The target is a thioesterase domain-containing protein from Emiliania huxleyi.

Target sequence: MPLAGITAVRRLCTAARQYPHTVQLQTRWNDNDAFGHVNNVFYYAFMDDAVNAHLIASGVQQTRFVAESSCRYLAPLQYPQPVEVGMGVTRLGRSSVSYAIGIYSHPANAIAGGPTSGGRELCATGTFVHVYVDGAGRPTPMAECTRAALEAIRMDDGSDA

Starting binder: MSELMRRQLRKFARLEQELRRQGRADKVKEIRLTLRAGEFTVEFDFGDHVESVTLPESALYEH

All structures and binding outcomes here come from computed models, not from measurements.

How does the E30Y, T34I mutant fare against the target compared with the starting binder?

Result: It is predicted to fare far better and becomes the parent, the best design so far, on which further mutations are made. Both positions lie on the binder strand that pairs with a target strand. Tyr30 rests against target Ser70, Cys71 and Arg72 as Glu30 did, but gives up the salt bridge to Arg72. Thr34 lay against target Glu68, whereas Ile34 only grazes Ala67 and Glu68. The binder's N-terminal contacts also shift, with Met1 meeting target Ala45 and Asp48, Leu4 meeting Phe65, and polar links to Arg28 and Asp49 disappearing. Neither mutation can be credited alone.

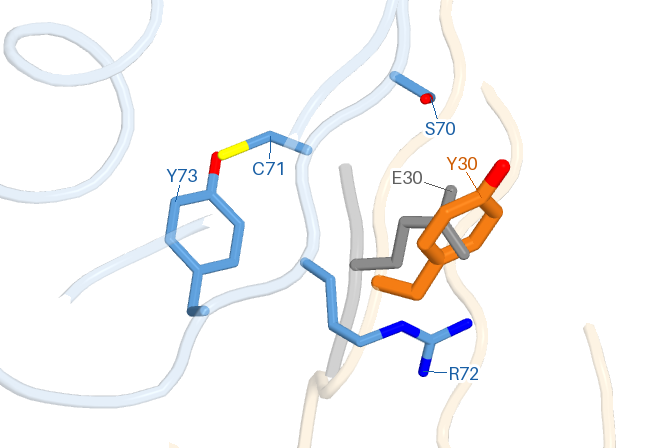
E30Y beside target Ser70 to Tyr73, with the old side chain gray, the new one orange and target residues blue. The close-ups each come from a single predicted structure, whose polar contacts are dashed; a bond that most other predictions lack is treated as absent in the text.

How is binding affected by Y30D?

Result: Very negatively in the prediction, so Tyr30 stays. The mutant has no reliable docked arrangement. Although aspartate could complement target Arg72 in charge, it may be too short to replace the ring's packing, and it generally suits strands poorly.

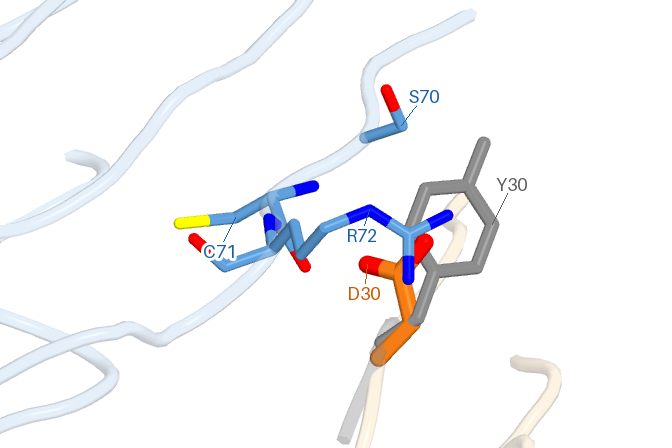
Y30D laid onto the parent's pose, beside target Ser70, Cys71 and Arg72.

What do Y30E and R32H together do to binding?

Result: They greatly impair predicted binding and are dropped. In the parent, Tyr30 covers target Ser70 to Arg72, while Arg32 lies against Ser70 and forms a salt bridge with Glu68. A shorter, mostly neutral histidine is unlikely to keep that bridge, but the mutant cannot be placed with confidence and the two effects cannot be separated.

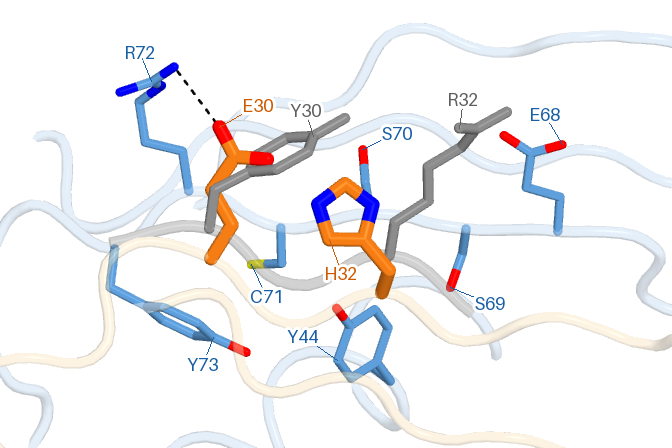
Y30E and R32H with target Tyr44 and the stretch from Glu68 to Tyr73.

Is the E16L mutant better or worse at binding than the parent?

Result: It is predicted to be better, and Leu16 is carried forward. Glu16, on the binder's first helix, touched and hydrogen-bonded to target Asn40. Leucine merely brushes Asn39, Asn40 and Val41. The gain may come from removing a charge at the interface, or from leucine's preference for helices, since it adds little contact.

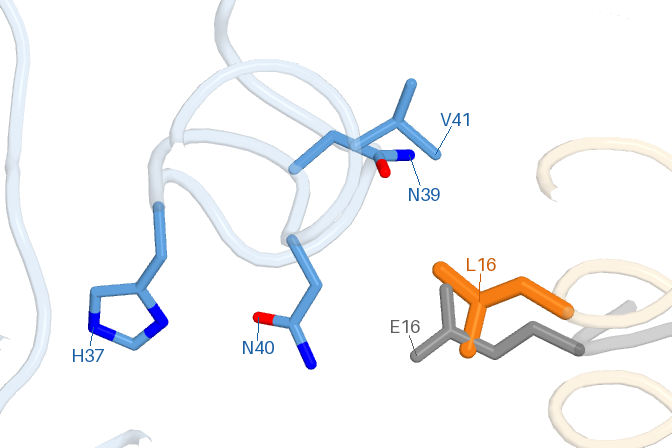
E16L near target Asn39, Asn40 and Val41.

Does L35Y make this a stronger or a weaker binder?

Result: A much weaker one, by prediction, so Leu35 remains. At this end of the binder strand, both residues touch target Phe65 and Ala67 and keep the backbone hydrogen bond to Ala67. The contacts do not explain the loss, though a large ring with a polar tip may fit less comfortably.

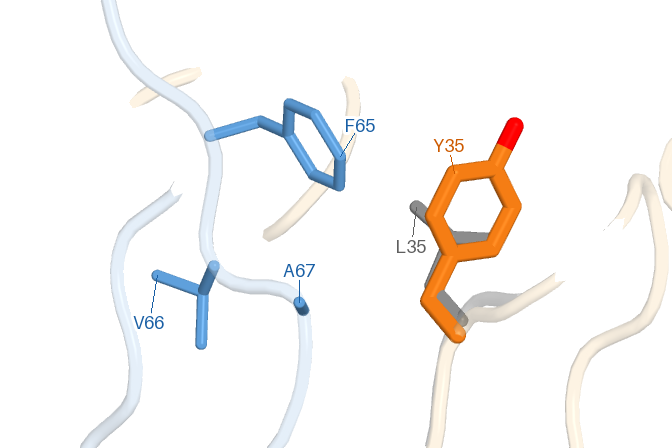
L35Y beside target Phe65, Val66 and Ala67.

In what direction, if any, do A25L and L33A move binding?

Result: Sharply downward in the model, and neither is kept. Ala25, in a binder loop, only skims target Asn40. Leu33 sits against target Tyr44 and pairs its backbone with Ser69. The mutant finds no convincing pose. Trimming Leu33 plausibly leaves a hydrophobic gap, but Leu25 could also contribute.

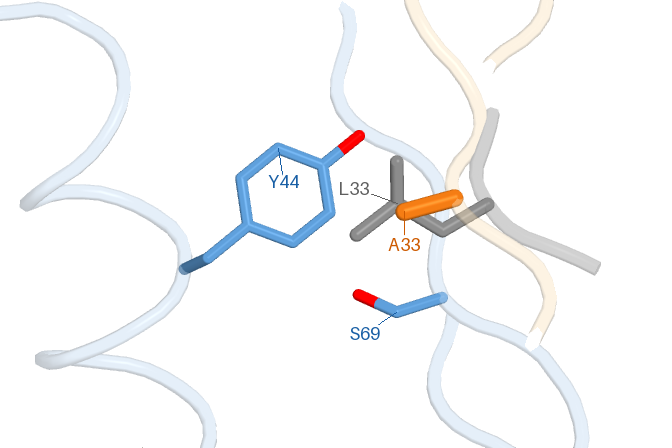
L33A with target Tyr44 and Ser69.

How does the R20E, Y30F mutant compare with the parent?

Result: It is predicted to fare about equally, and the parent stands. Binder Arg20, on the first helix, touched target Asp33 and Phe35 and formed a salt bridge with Asp33; Glu20 makes no lasting contact. Phe30 covers the same target residues as Tyr30. Unless the effects cancel, neither that bridge nor the tyrosine hydroxyl matters much.

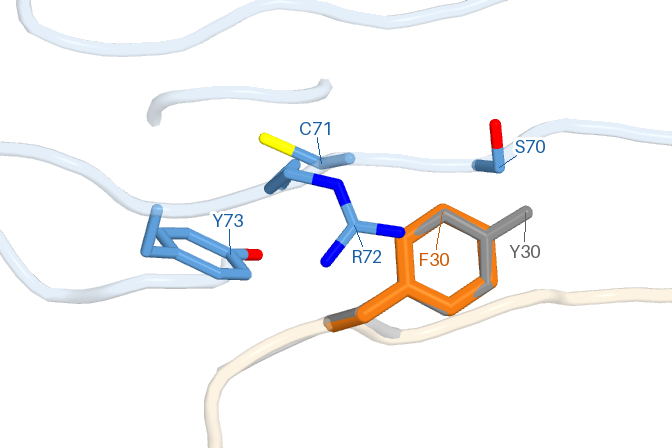
Y30F beside target Ser70 to Tyr73.

How does L16Y affect binding?

Result: Negatively, according to the model, so Leu16 stays. Where leucine made only glancing contact, Tyr16 touches and hydrogen-bonds to target Asn40, and binder Tyr30 gains a hydrogen bond to Ser70. Both glutamate and tyrosine bond to Asn40 yet trail leucine, suggesting that a polar group here does not repay the cost of shedding water.

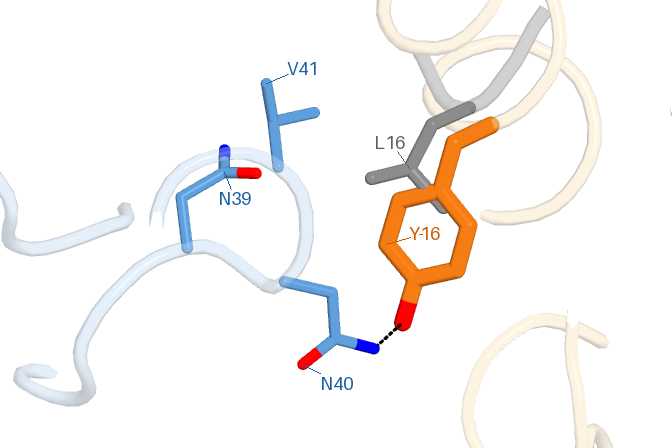
L16Y near target Asn39, Asn40 and Val41.

What does A25H do to binding?

Result: It leaves predicted binding essentially unchanged and is not adopted. Ala25 scarcely reached target Asn40, and His25 has no consistent target partner. This loop position seems to lie outside the working interface.

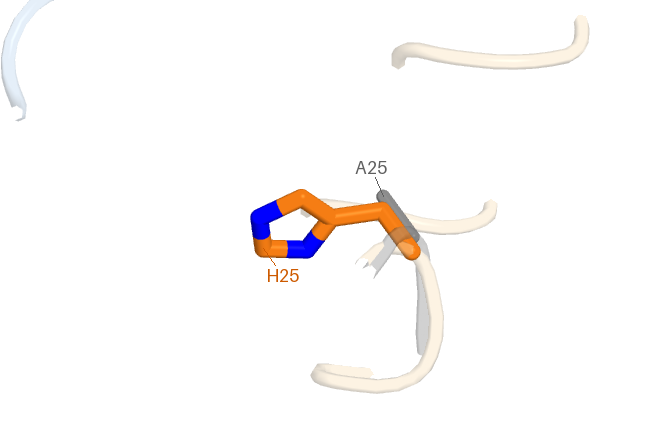
A25H, with no target residue close enough to be drawn.

Is the M5Q, R20F mutant better or worse at binding than the parent?

Result: Far worse in the prediction, and it is discarded without a trustworthy pose. In the parent, Met5 on the first helix nestles against target Tyr44, Val66 and Phe128, and Arg20 pairs with Asp33. Since Arg20 has already been replaced with little apparent cost, a polar glutamine in that hydrophobic patch is the likelier cause, although Phe20 is not tested alone.

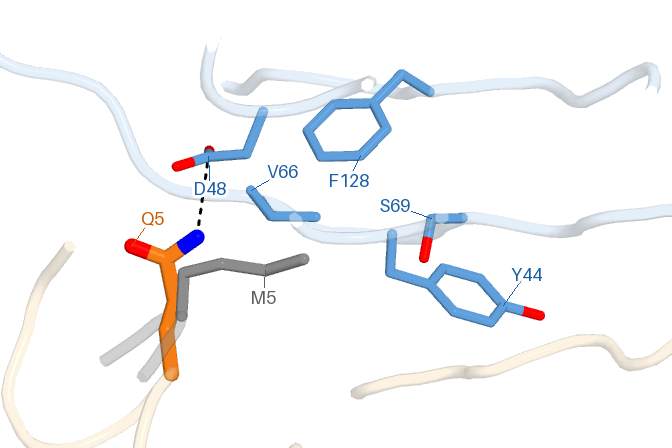
M5Q among target Tyr44, Asp48, Val66, Ser69 and Phe128.

Do I31L and L35W make the binder stronger or weaker?

Result: Much weaker, as modelled, so the parent is retained. Binder Ile31 lies against target Tyr73, and its backbone hydrogen-bonds to Tyr44 and Cys71; Leu35 meets Phe65 and Ala67. No dependable pose emerges for the mutant. A bulky Trp35 would echo the trouble with Tyr35, but losing the strand-favoring branched shape of Ile31 may matter too.

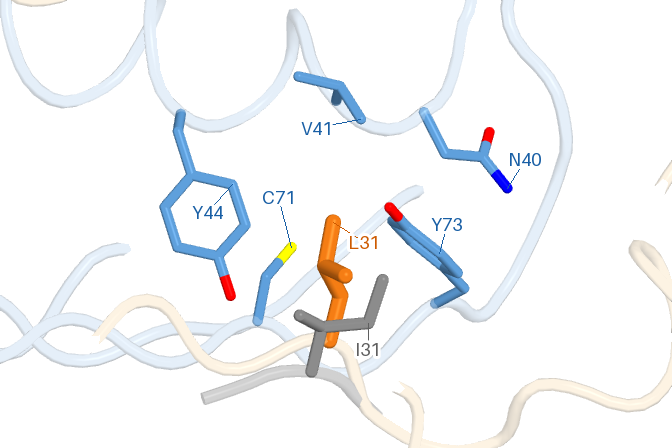
I31L with target Asn40, Val41, Tyr44, Cys71 and Tyr73.

Which way, if any, does M5F move binding?

Result: Upward in the prediction, and this mutant becomes the parent. Phe5 keeps methionine's contacts with target Tyr44, Val66 and Phe128 and also reaches Asp48 and Ser69. A broad, rigid ring probably fills this partly aromatic site more completely.

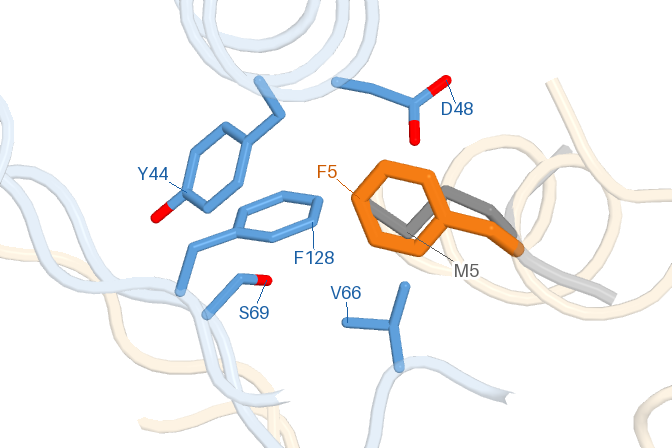
M5F among target Tyr44, Asp48, Val66, Ser69 and Phe128.

How does the Y30M mutant fare against the parent?

Result: It is predicted to fare worse, so Tyr30 stays. Met30 still touches target Cys71 and Arg72 but loses Ser70, and binder Leu9 loses contact with Val41. Methionine may cover this surface less well than a ring while offering Arg72 no opposite charge.

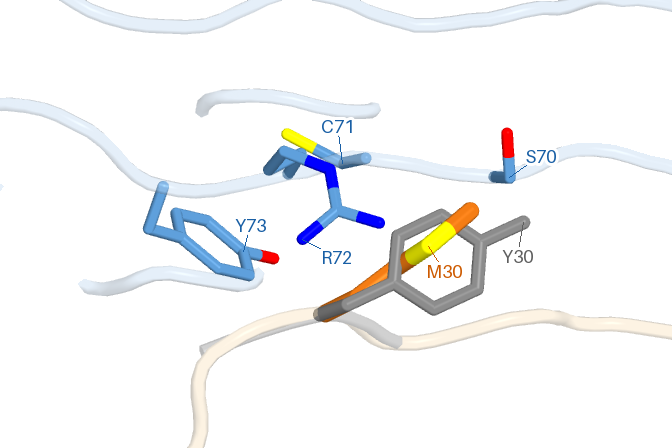
Y30M beside target Ser70 to Tyr73.

How is binding affected by F12M?

Result: Hardly at all in the model, and Phe12 is kept. Met12 rests on target Val41 and Tyr44 just as the ring did, although binder Arg20 loses its salt bridge to Asp33. This helix position appears to need hydrophobic bulk, aromatic or not.

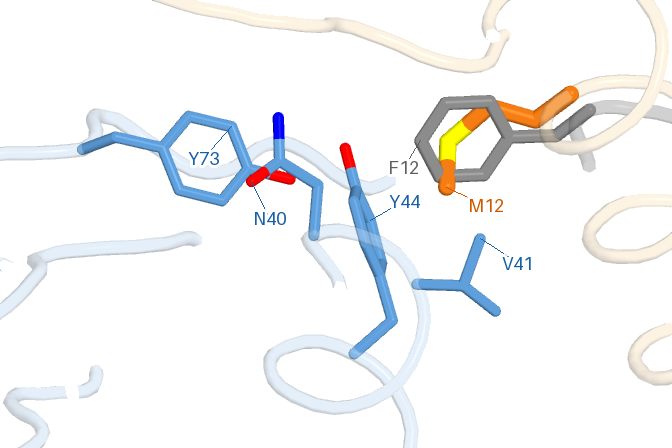
F12M near target Asn40, Val41, Tyr44 and Tyr73.

What does Y30E alone do to binding?

Result: It leaves predicted binding about the same, and Tyr30 remains. Glu30 gives up target Ser70 and Cys71 but touches Arg72 and forms a salt bridge with it. Binder Arg32 loses its hold on Glu68, while Leu35 gains contact with Ala67. Glutamate's reach, which aspartate lacks, may let charge pairing replace ring packing. This points to R32H in the earlier Y30E, R32H loss and cautions against crediting Tyr30 for the first gain, though the parent has since changed.

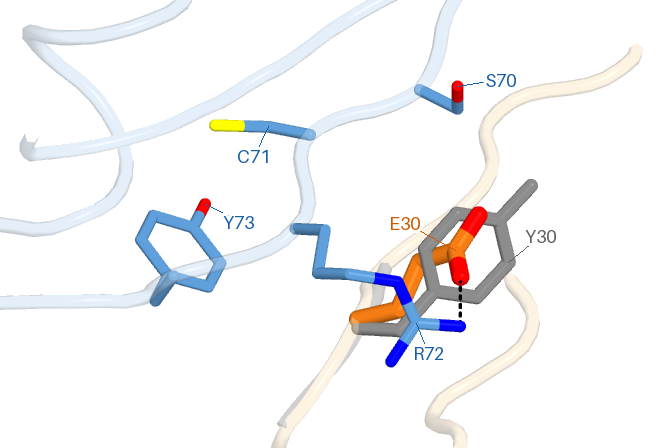
Y30E beside target Ser70 to Tyr73.

Is the R20Q mutant better or worse at binding than the parent?

Result: Neither, as the predictions are comparable, and Arg20 stays. Gln20 loses the salt bridge to target Asp33 and finds no regular partner. That bridge again looks dispensable, perhaps because water competes for it.

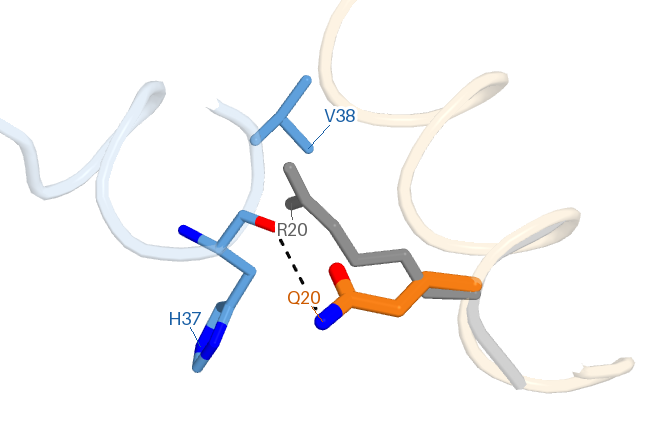
R20Q near target His37 and Val38, with the old binder laid onto the new pose.

Does F5I give a stronger or a weaker binder?

Result: A far weaker one is predicted, so Phe5 remains. Ile5 touches target Asp48 and Val66 but loses Tyr44, Ser69 and Phe128. Being hydrophobic is apparently not enough: the side chain seems to need the reach of methionine or phenylalanine to meet the target's rings.

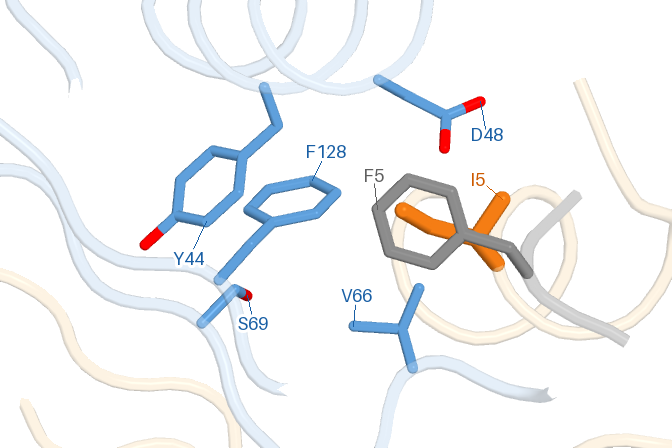
F5I among target Tyr44, Asp48, Val66, Ser69 and Phe128.

In what direction, if any, does L35K move binding?

Result: Downward in the model, and Leu35 is kept. Lys35 preserves the contact with target Phe65 and the backbone bond to Ala67, and also packs against Ala67. However, binder Gln8 loses its hydrogen bond to the Val66 backbone. That loss, or a charge beside nonpolar residues, may account for the decline.

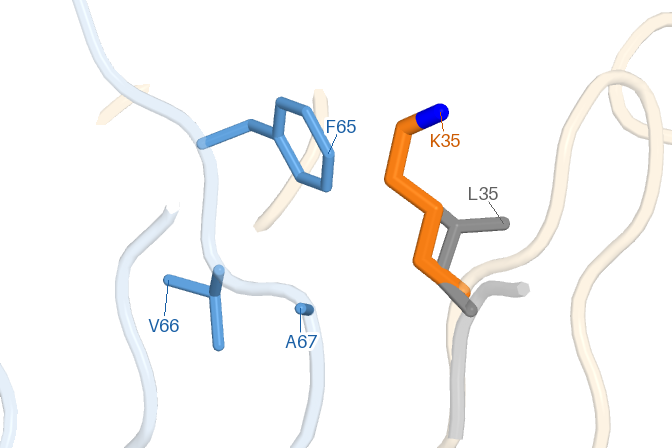
L35K beside target Phe65, Val66 and Ala67.

How does the I34R mutant compare with the parent?

Result: It is predicted to fare about equally, so Ile34 stays. Isoleucine only grazed target Ala67 and Glu68. Arg34 forms a salt bridge with Glu68, but binder Arg32 loses its own, so one arginine seems simply to replace the other.

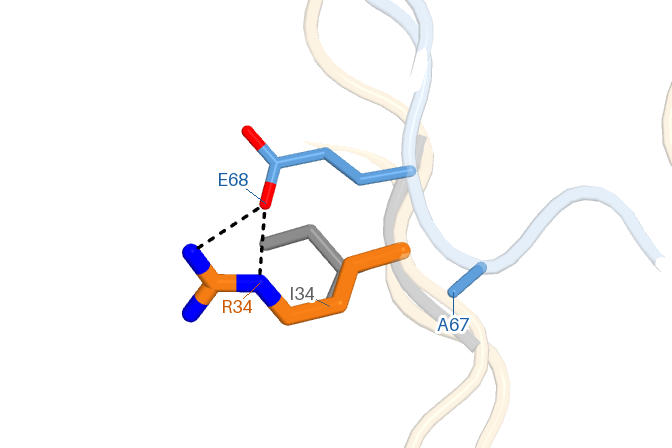
I34R beside target Ala67 and Glu68.

The best design overall carries M5F, E16L, E30Y and T34I. It has a confidently modelled interface and is predicted to bind far better than the starting binder.

Final binder: MSELFRRQLRKFARLLQELRRQGRADKVKYIRLILRAGEFTVEFDFGDHVESVTLPESALYEH

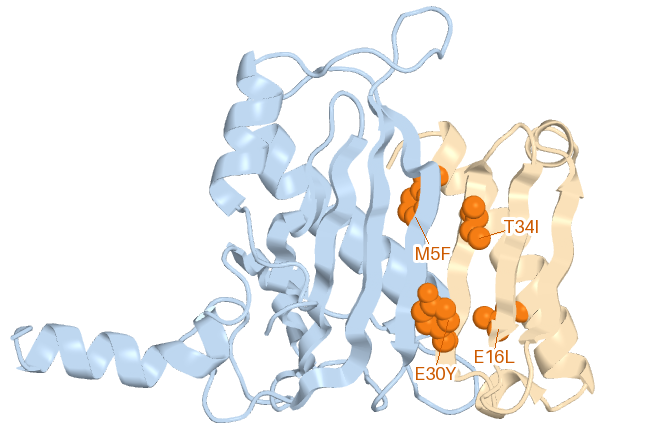
The whole final complex, with the target pale blue, the binder pale orange and side chains that differ from the start as orange spheres.

The predictions favor a binder that pairs a strand with the target's Ala67 to Tyr73 stretch, through the backbone of binder positions 29, 31, 33 and 35, and lays a helix across target Val41 and Tyr44. On the helix, position 5 does best with phenylalanine reaching target Tyr44, Val66 and Phe128, and poorly with the shorter isoleucine. Leu9 and either phenylalanine or methionine at 12 cover target Val41 and Tyr44, while position 16 prefers leucine to glutamate or tyrosine.

On the strand, the models favor leucine at 35 beside target Phe65, avoiding large rings or lysine. Ile31, Arg32 and Leu33 are worth keeping, although each is changed only alongside another mutation. Position 30 accepts an aromatic ring or a glutamate that reaches target Arg72, but loses ground with methionine and much more with aspartate. Positions 20, 25 and 34 tolerate some variation, and an added salt bridge or hydrogen bond does not by itself improve predicted binding.